# Reading an antibody interface on a RelE/ParE family toxin

A glutamate on the toxin's first strand is the landmark of this site, meeting tyrosine, arginine and aspartate side chains from the antibody. The target is a bacterial type II toxin-antitoxin system toxin of the RelE/ParE family, and the binder is an antibody Fv. All structures and outcomes here are computed, not measured, with each mutation's effect inferred from a prediction of the complex.

Target sequence: MYEVIFTRRARKAMSRYPRREYERVLQAIEGLAEDPRPAGARKMRGTGHLEERRIRVGRDYRVIYRIDDEAQDVLILEAGHRQGIY

Starting antibody: VH: EVQLVESGPALVKPTQTLTLTCSFSGFSTSTGAVFLSWIRQPPGKALEWLALINLKESSNYITYSSSLKTRLTISKDTSKSQVVLTMTNMDPVDTATYYCARARRHRLIETVAFDLWGRGTLVTVSS VL: QPVLTQPPSASGTPGQRVTISCSGSSSIIGGNIVSWYQQVPGTAPKLLIYGSDYERSGVPDRFSGSKSATSASLAISGLQSEDEADYYCAAPESPSTLVFVFGGGTKLTVL

Folding the sequences together gives this model.
């Protein structure tokens, strides 16, 4: 099971969500502990060393994260509204 | 299920050698990023780090507390998923709860921390 | 020999913010990420904090860390009765040498 770790920036962005959306996004992020590469997770291009992926949560939210299989870590880099509105 | 379980004697006489075993399960040890450590706590006192070993079979990386290193030996048996600590010349001041703990190197955040702990085992040193 | 110094005790009432300091040399504190552990009486310690910039999913966000060259701090906002515990800081001697030191511990009482 992977450890899910938040950057302070990502956690702060989530704190501005409406409570229902916060809980939906948090639940999706916590699901990455069991499966860091769920169906619909898209690999980000051009990164070189580190595996970055994106998942969608509902229609309006995205989560960008990195995976380290050696340490079994998932680092949440961004959690934001897809249009940047909020 | 990820687990660490300490085992060993509850009572040791002064001058004897203590042998403690940590049995681990439920996580990969093949990457070199996973370590096992022994940490003790005398009753009512602070945590004291003792030793650390890399769990990768091919690794020989071991570190010891500088103040206790002449009394400590840590070893592993990867086929049994076990780590063994021996501590020679036990004294009543060595009475403590002994924990095994997993340390992981978290390269994405550049740190090593003890993210999983056993329940601990109390060892009393008394005549 | 390296030492991490914590106050032996701290206290607060529910809802308050409490800080616990961890002082050491610039080589121990400034060169490393300080981790924080909570130990509820009668139980094993558990990892709370990886330092100032990273938060664990399973730990309430009211626990936060900060660091300067010779000091690290754990802050607990919105103090709750369940936060009554012993708190320890820890760090390796260097990023490449995994020889660890723990602070002396701080007993937090929730009044």

Numbering runs sequentially along each chain. Antibody residues are marked heavy-chain or light-chain. Each mutant is made from, and compared with, the incumbent, the best design so far.

## 1. What does light-chain Y54F do?

Predicted binding is essentially unchanged, so the starting design remains the incumbent. This CDR-L2 tyrosine lies against target strand residues I5, T7 and L75. Phenylalanine keeps T7 and L75 but slips off I5, suggesting that the hydroxyl adds little.

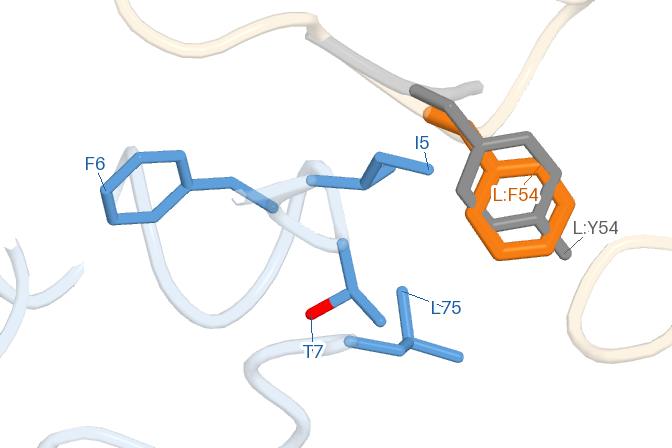
Light-chain Y54F beside target I5, F6, T7 and L75, with the old side chain gray, the new one orange and target residues blue. Dashes in these pictures mark polar contacts in a single prediction; the text follows the consensus of the predictions, so the two can differ.

## 2. How does heavy-chain D115E fare with light-chain D53S and Y54D?

Predicted binding is much weaker, and no reliable pose emerges. In the incumbent, heavy-chain D115 of CDR-H3 sits near the like-charged target E3, and light-chain D53 makes a backbone hydrogen bond with target R8. Replacing the light-chain Y54 ring with a charge beside target I5 and L75 is a plausible cause, though the mutations cannot be separated.

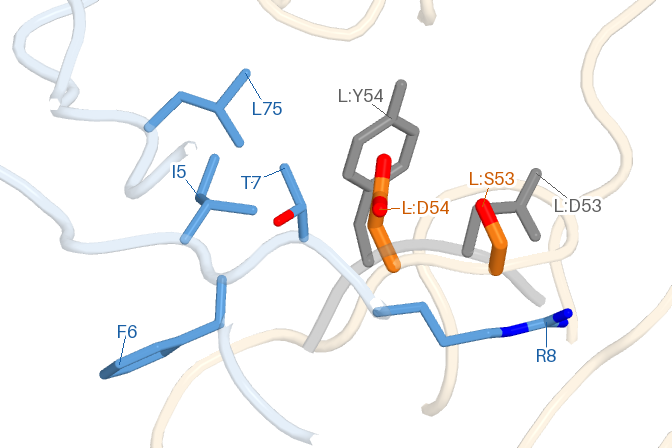
Light-chain Y54D and D53S near target I5, F6, T7, R8 and L75.

## 3. What follows from heavy-chain R105L with light-chain Y54I and E55F?

This mutant is predicted to bind more weakly. Heavy-chain position 105, in CDR-H3, only grazes the target either way. Light-chain I54 loses target T7. Light-chain F55 keeps the backbone bond to target F6 and rests against helix residues R8 and R11, but gives up the R11 salt bridge. No single mutation can be blamed.

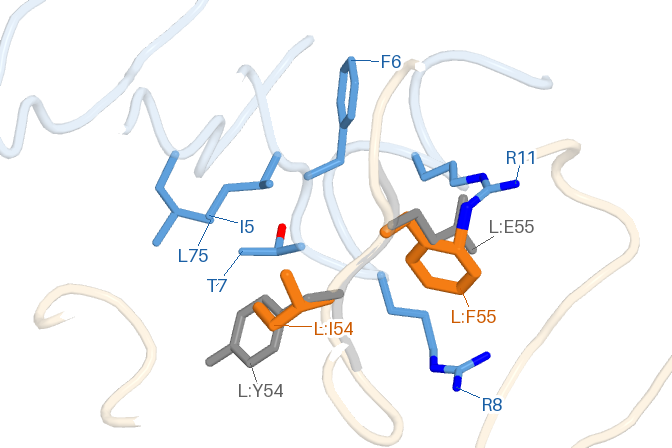
Light-chain E55F and Y54I near target I5, T7, R8, R11 and L75.

## 4. What about heavy-chain R104P and L108F with light-chain D53P?

Predicted binding falls sharply, and the antibody cannot be placed with confidence. In CDR-H3, heavy-chain R104 forms salt bridges with target E3 and D73, while heavy-chain L108 nestles among target L50, R66, D68 and L75. Proline lacks both arginine's charge and a backbone NH, and phenylalanine may be too bulky, so each mutation is a suspect.

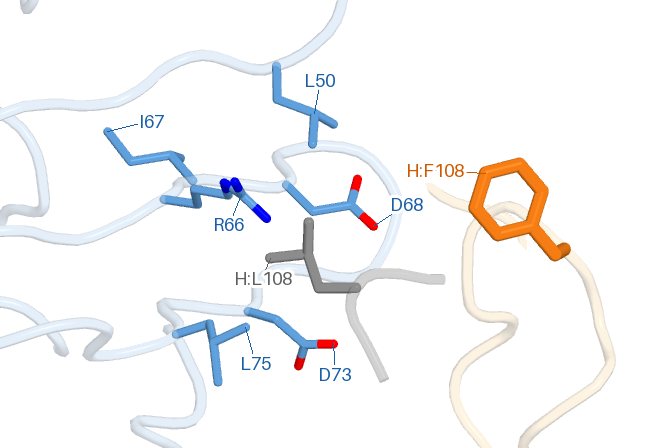
Heavy-chain L108F, laid onto the earlier design's pose, among target L50, R66, D68 and L75.

## 5. What happens with light-chain Y50F, Y54F and E55D?

The result is weaker predicted binding. Light-chain framework position 50 loses its hydrogen bond to target E3, and the shorter light-chain D55 no longer reaches target R11. Since light-chain Y54F was neutral alone, these polar losses are the likelier explanation.

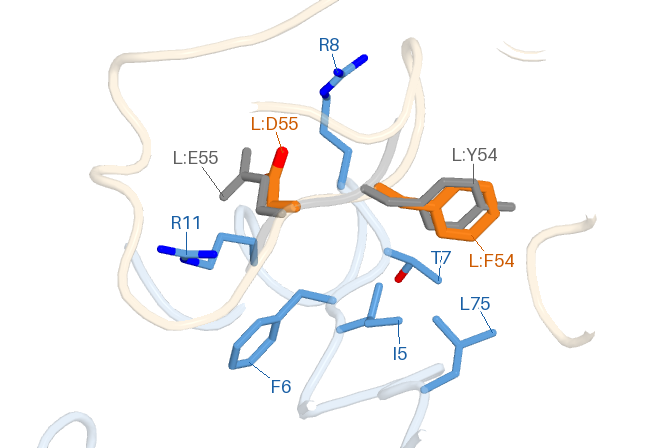
Light-chain E55D and Y54F near target I5, F6, T7, R11 and L75.

## 6. How does light-chain Y54M compare?

Predicted binding weakens. Methionine touches target T7 but leaves I5 and L75, and elsewhere heavy-chain T31 loses its hydrogen bond to target E70. With phenylalanine tolerated, this suggests that a broad ring covers the strand surface better than a flexible chain.

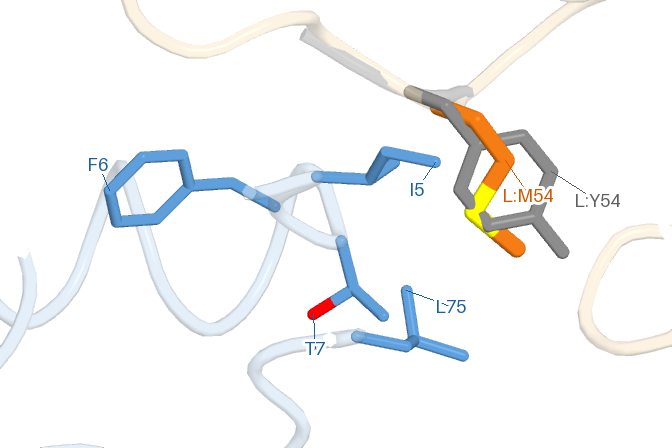
Light-chain Y54M beside target I5, F6, T7 and L75.

## 7. What is the effect of heavy-chain L108R?

Predicted binding becomes far weaker, with no trustworthy pose. Although target D68 offers an opposite charge, the leucine's other neighbours are the nonpolar target L50 and L75 and the positive R66. A long, charged side chain probably fits poorly among them.

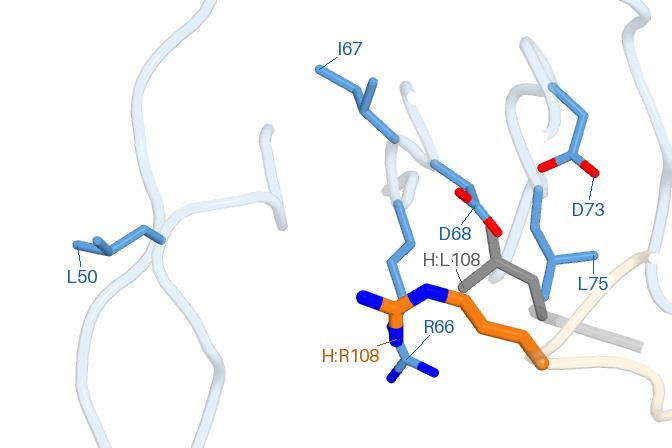
Heavy-chain L108R among target L50, R66, D68 and L75.

## 8. What comes of heavy-chain T31V and I109N with light-chain D53Y?

The mutant is predicted to bind far more weakly, and its placement is uncertain. Valine cannot make the hydrogen bond from heavy-chain T31, in CDR-H1, to the target E70 backbone. Asparagine puts a polar group where heavy-chain I109 of CDR-H3 covers target I5 and L75, and light-chain Y53 adds bulk near target R8. Their shares of the loss are unknown.

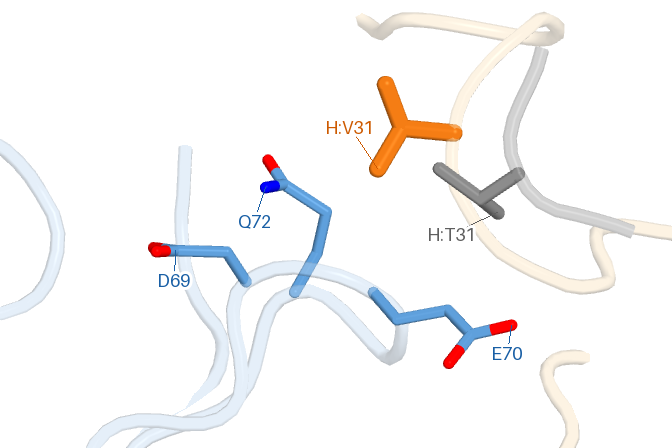
Heavy-chain T31V near target D69, E70 and Q72.

## 9. Where does heavy-chain R104L leave the design?

It leaves predicted binding weaker. Arginine pairs with target E3 and D73 and hydrogen-bonds to the backbone of target A71 and Q72, whereas leucine merely brushes A71. This acidic patch appears to want a positive hydrogen-bond donor.

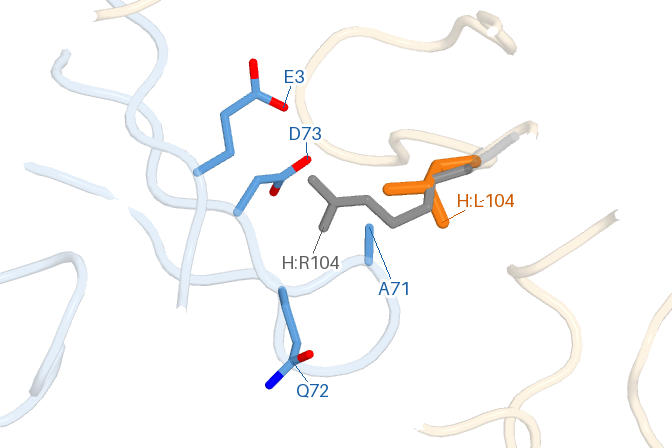
Heavy-chain R104L near target E3, A71, Q72 and D73.

## 10. How do heavy-chain S28V and L108I fare with light-chain S57G?

Together they weaken predicted binding. Heavy-chain V28, in CDR-H1, settles against target Q72, and heavy-chain I108 keeps leucine's neighbours. Light-chain G57, in CDR-L2, retains the backbone bond to target V4 but loses its packing there. Heavy-chain R104 also loses its salt bridge to target D73. The cause cannot be pinned on one mutation.

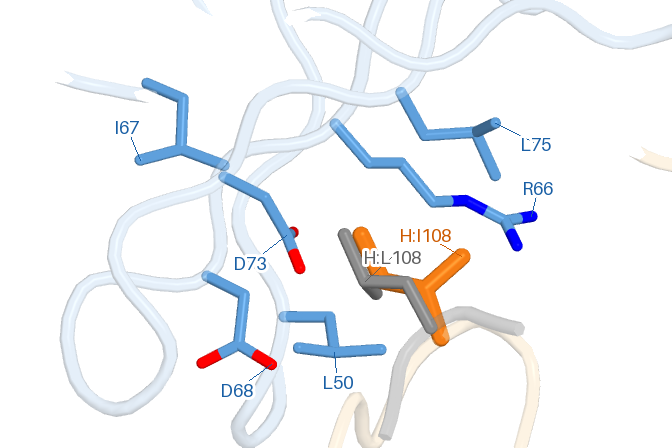
Heavy-chain L108I among target L50, R66, D68 and L75.

## 11. What does heavy-chain L108I do alone?

Predicted binding is weaker. Isoleucine keeps target R66, D68 and L75 but here misses L50. The salt bridge from heavy-chain R104 to target D73 disappears, as in the previous mutant, so branching closer to the backbone may subtly shift CDR-H3.

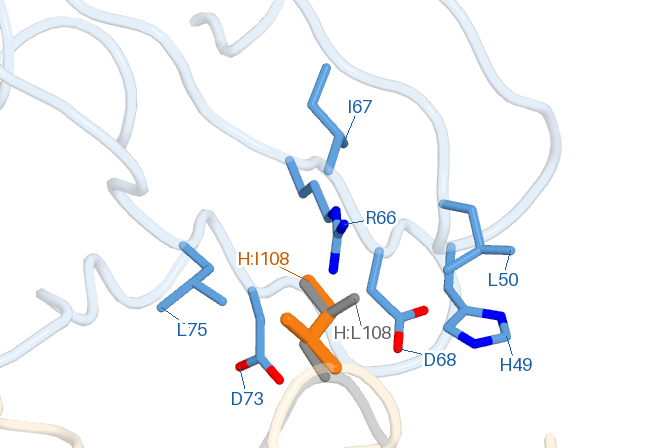
Heavy-chain L108I near target H49, L50, R66, D68, D73 and L75.

## 12. What results from heavy-chain R104K with light-chain Y54H and E55L?

The combination gives weaker predicted binding. Lysine preserves the salt bridges to target E3 and D73 but drops the Q72 backbone bond. Light-chain H54 leaves target L75, light-chain L55 cannot form a salt bridge with target R11, and light-chain S52 and D53 lose their backbone bonds to target R8. Any of these losses could contribute.

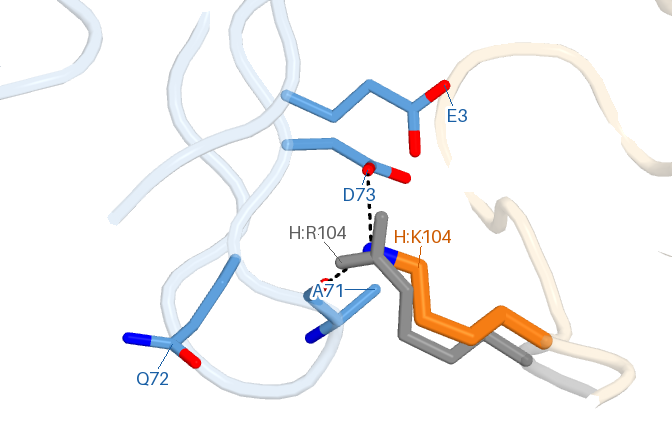
Heavy-chain R104K near target E3, A71, Q72 and D73.

## 13. How does heavy-chain T31S turn out?

Predicted binding is stronger, and this mutant becomes the incumbent. Serine still touches target E70, though without threonine's hydrogen bond in this model. Heavy-chain R107 gains contact with target H49 and E70, and heavy-chain L108 with H49. Removing a methyl group may let the neighbouring CDR-H3 settle closer.

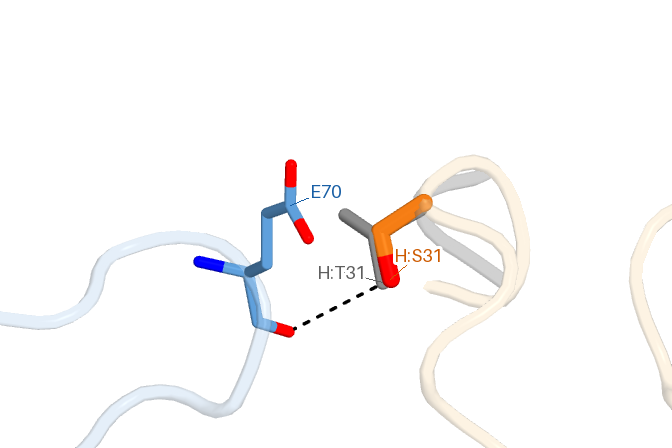
Heavy-chain T31S beside target E70.

## 14. What does heavy-chain K56P change?

It strengthens predicted binding and is carried forward alongside heavy-chain T31S. Neither residue at this CDR-H2 position touches the target consistently. Heavy-chain A33 gains target A71, while heavy-chain R107 loses its packing against target E70. Proline might stiffen the loop, but the contacts do not explain the gain.

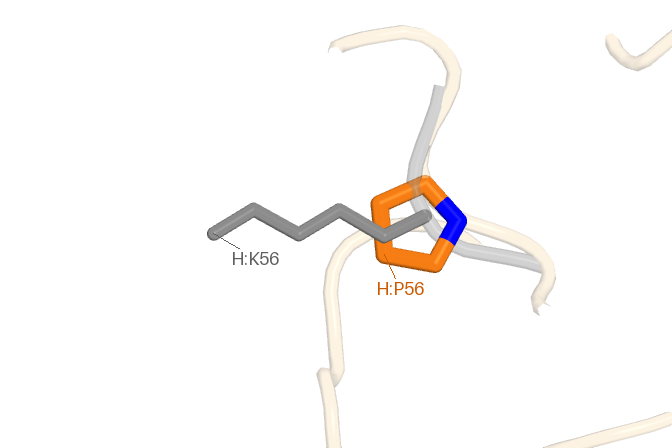
Heavy-chain K56P, with no target residue close enough to be drawn.

## 15. What do light-chain G31R, E55Y and V99T do together?

Predicted binding grows stronger, and all three mutations are kept. Light-chain positions 31 (CDR-L1) and 99 (CDR-L3) have no lasting target contact before or after. Light-chain Y55 keeps the backbone bond to target F6 and trades the R11 salt bridge for contact with both R8 and R11. Aromatic rings can stack well against arginine, but light-chain E55F made similar contacts in a mutant with weaker predicted binding, so tyrosine cannot take sole credit.

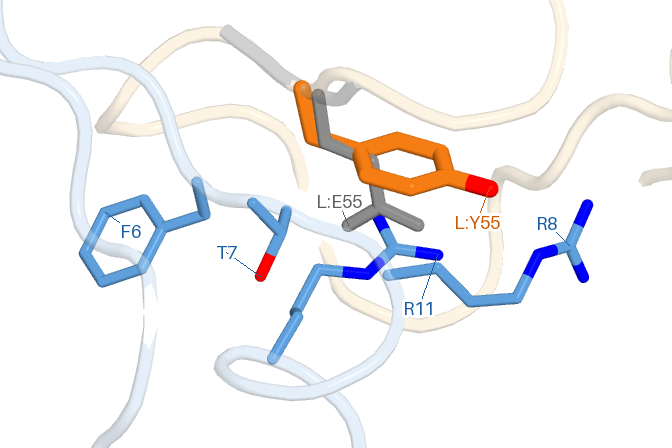
Light-chain E55Y near target F6, T7, R8 and R11.

## The resulting design

The last incumbent is the best overall, with a confidently modelled interface and far stronger predicted binding than the start. It carries heavy-chain T31S and K56P and light-chain G31R, E55Y and V99T. In its model, heavy-chain S31 does hydrogen-bond to the target E70 backbone.

Final antibody: VH: EVQLVESGPALVKPTQTLTLTCSFSGFSTSSGAVFLSWIRQPPGKALEWLALINLPESSNYITYSSSLKTRLTISKDTSKSQVVLTMTNMDPVDTATYYCARARRHRLIETVAFDLWGRGTLVTVSS VL: QPVLTQPPSASGTPGQRVTISCSGSSSIIGRNIVSWYQQVPGTAPKLLIYGSDYYRSGVPDRFSGSKSATSASLAISGLQSEDEADYYCAAPESPSTLTFVFGGGTKLTVL

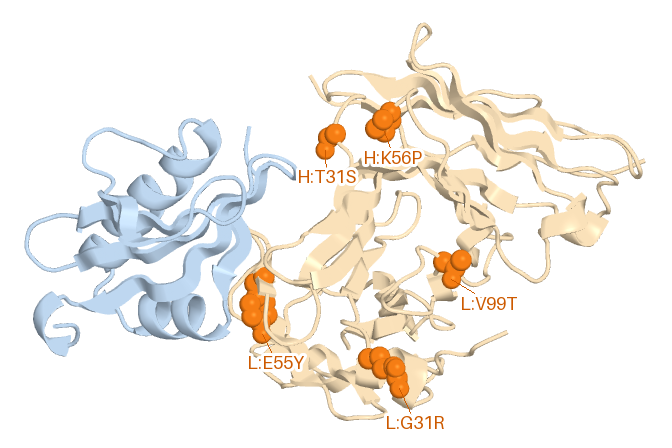
The final complex, with the target pale blue, the binder pale orange and side chains that differ from the start as orange spheres.

## What this target wants

The predictions favor CDR-L2 running along the target's first strand, with backbone hydrogen bonds to target V4, F6 and R8. They favor tyrosine or phenylalanine at light-chain 54, over target I5, T7 and L75, and serine over threonine at heavy-chain 31, beside target E70. Heavy-chain 104 is best kept as arginine, facing target E3 and D73, and heavy-chain 108 as leucine, against target R66, D68 and L75. Proline at heavy-chain 56 helps without steady contact.

Light-chain Y50 at target E3, light-chain Y55 at target R8 and R11, and heavy-chain I109 at target I5 and L75 belong to the best design, but are never tested singly. The predictions disfavor arginine or isoleucine at heavy-chain 108, leucine at heavy-chain 104 and methionine at light-chain 54. More tentatively, they argue against putting charged or small polar side chains over target I5 and L75.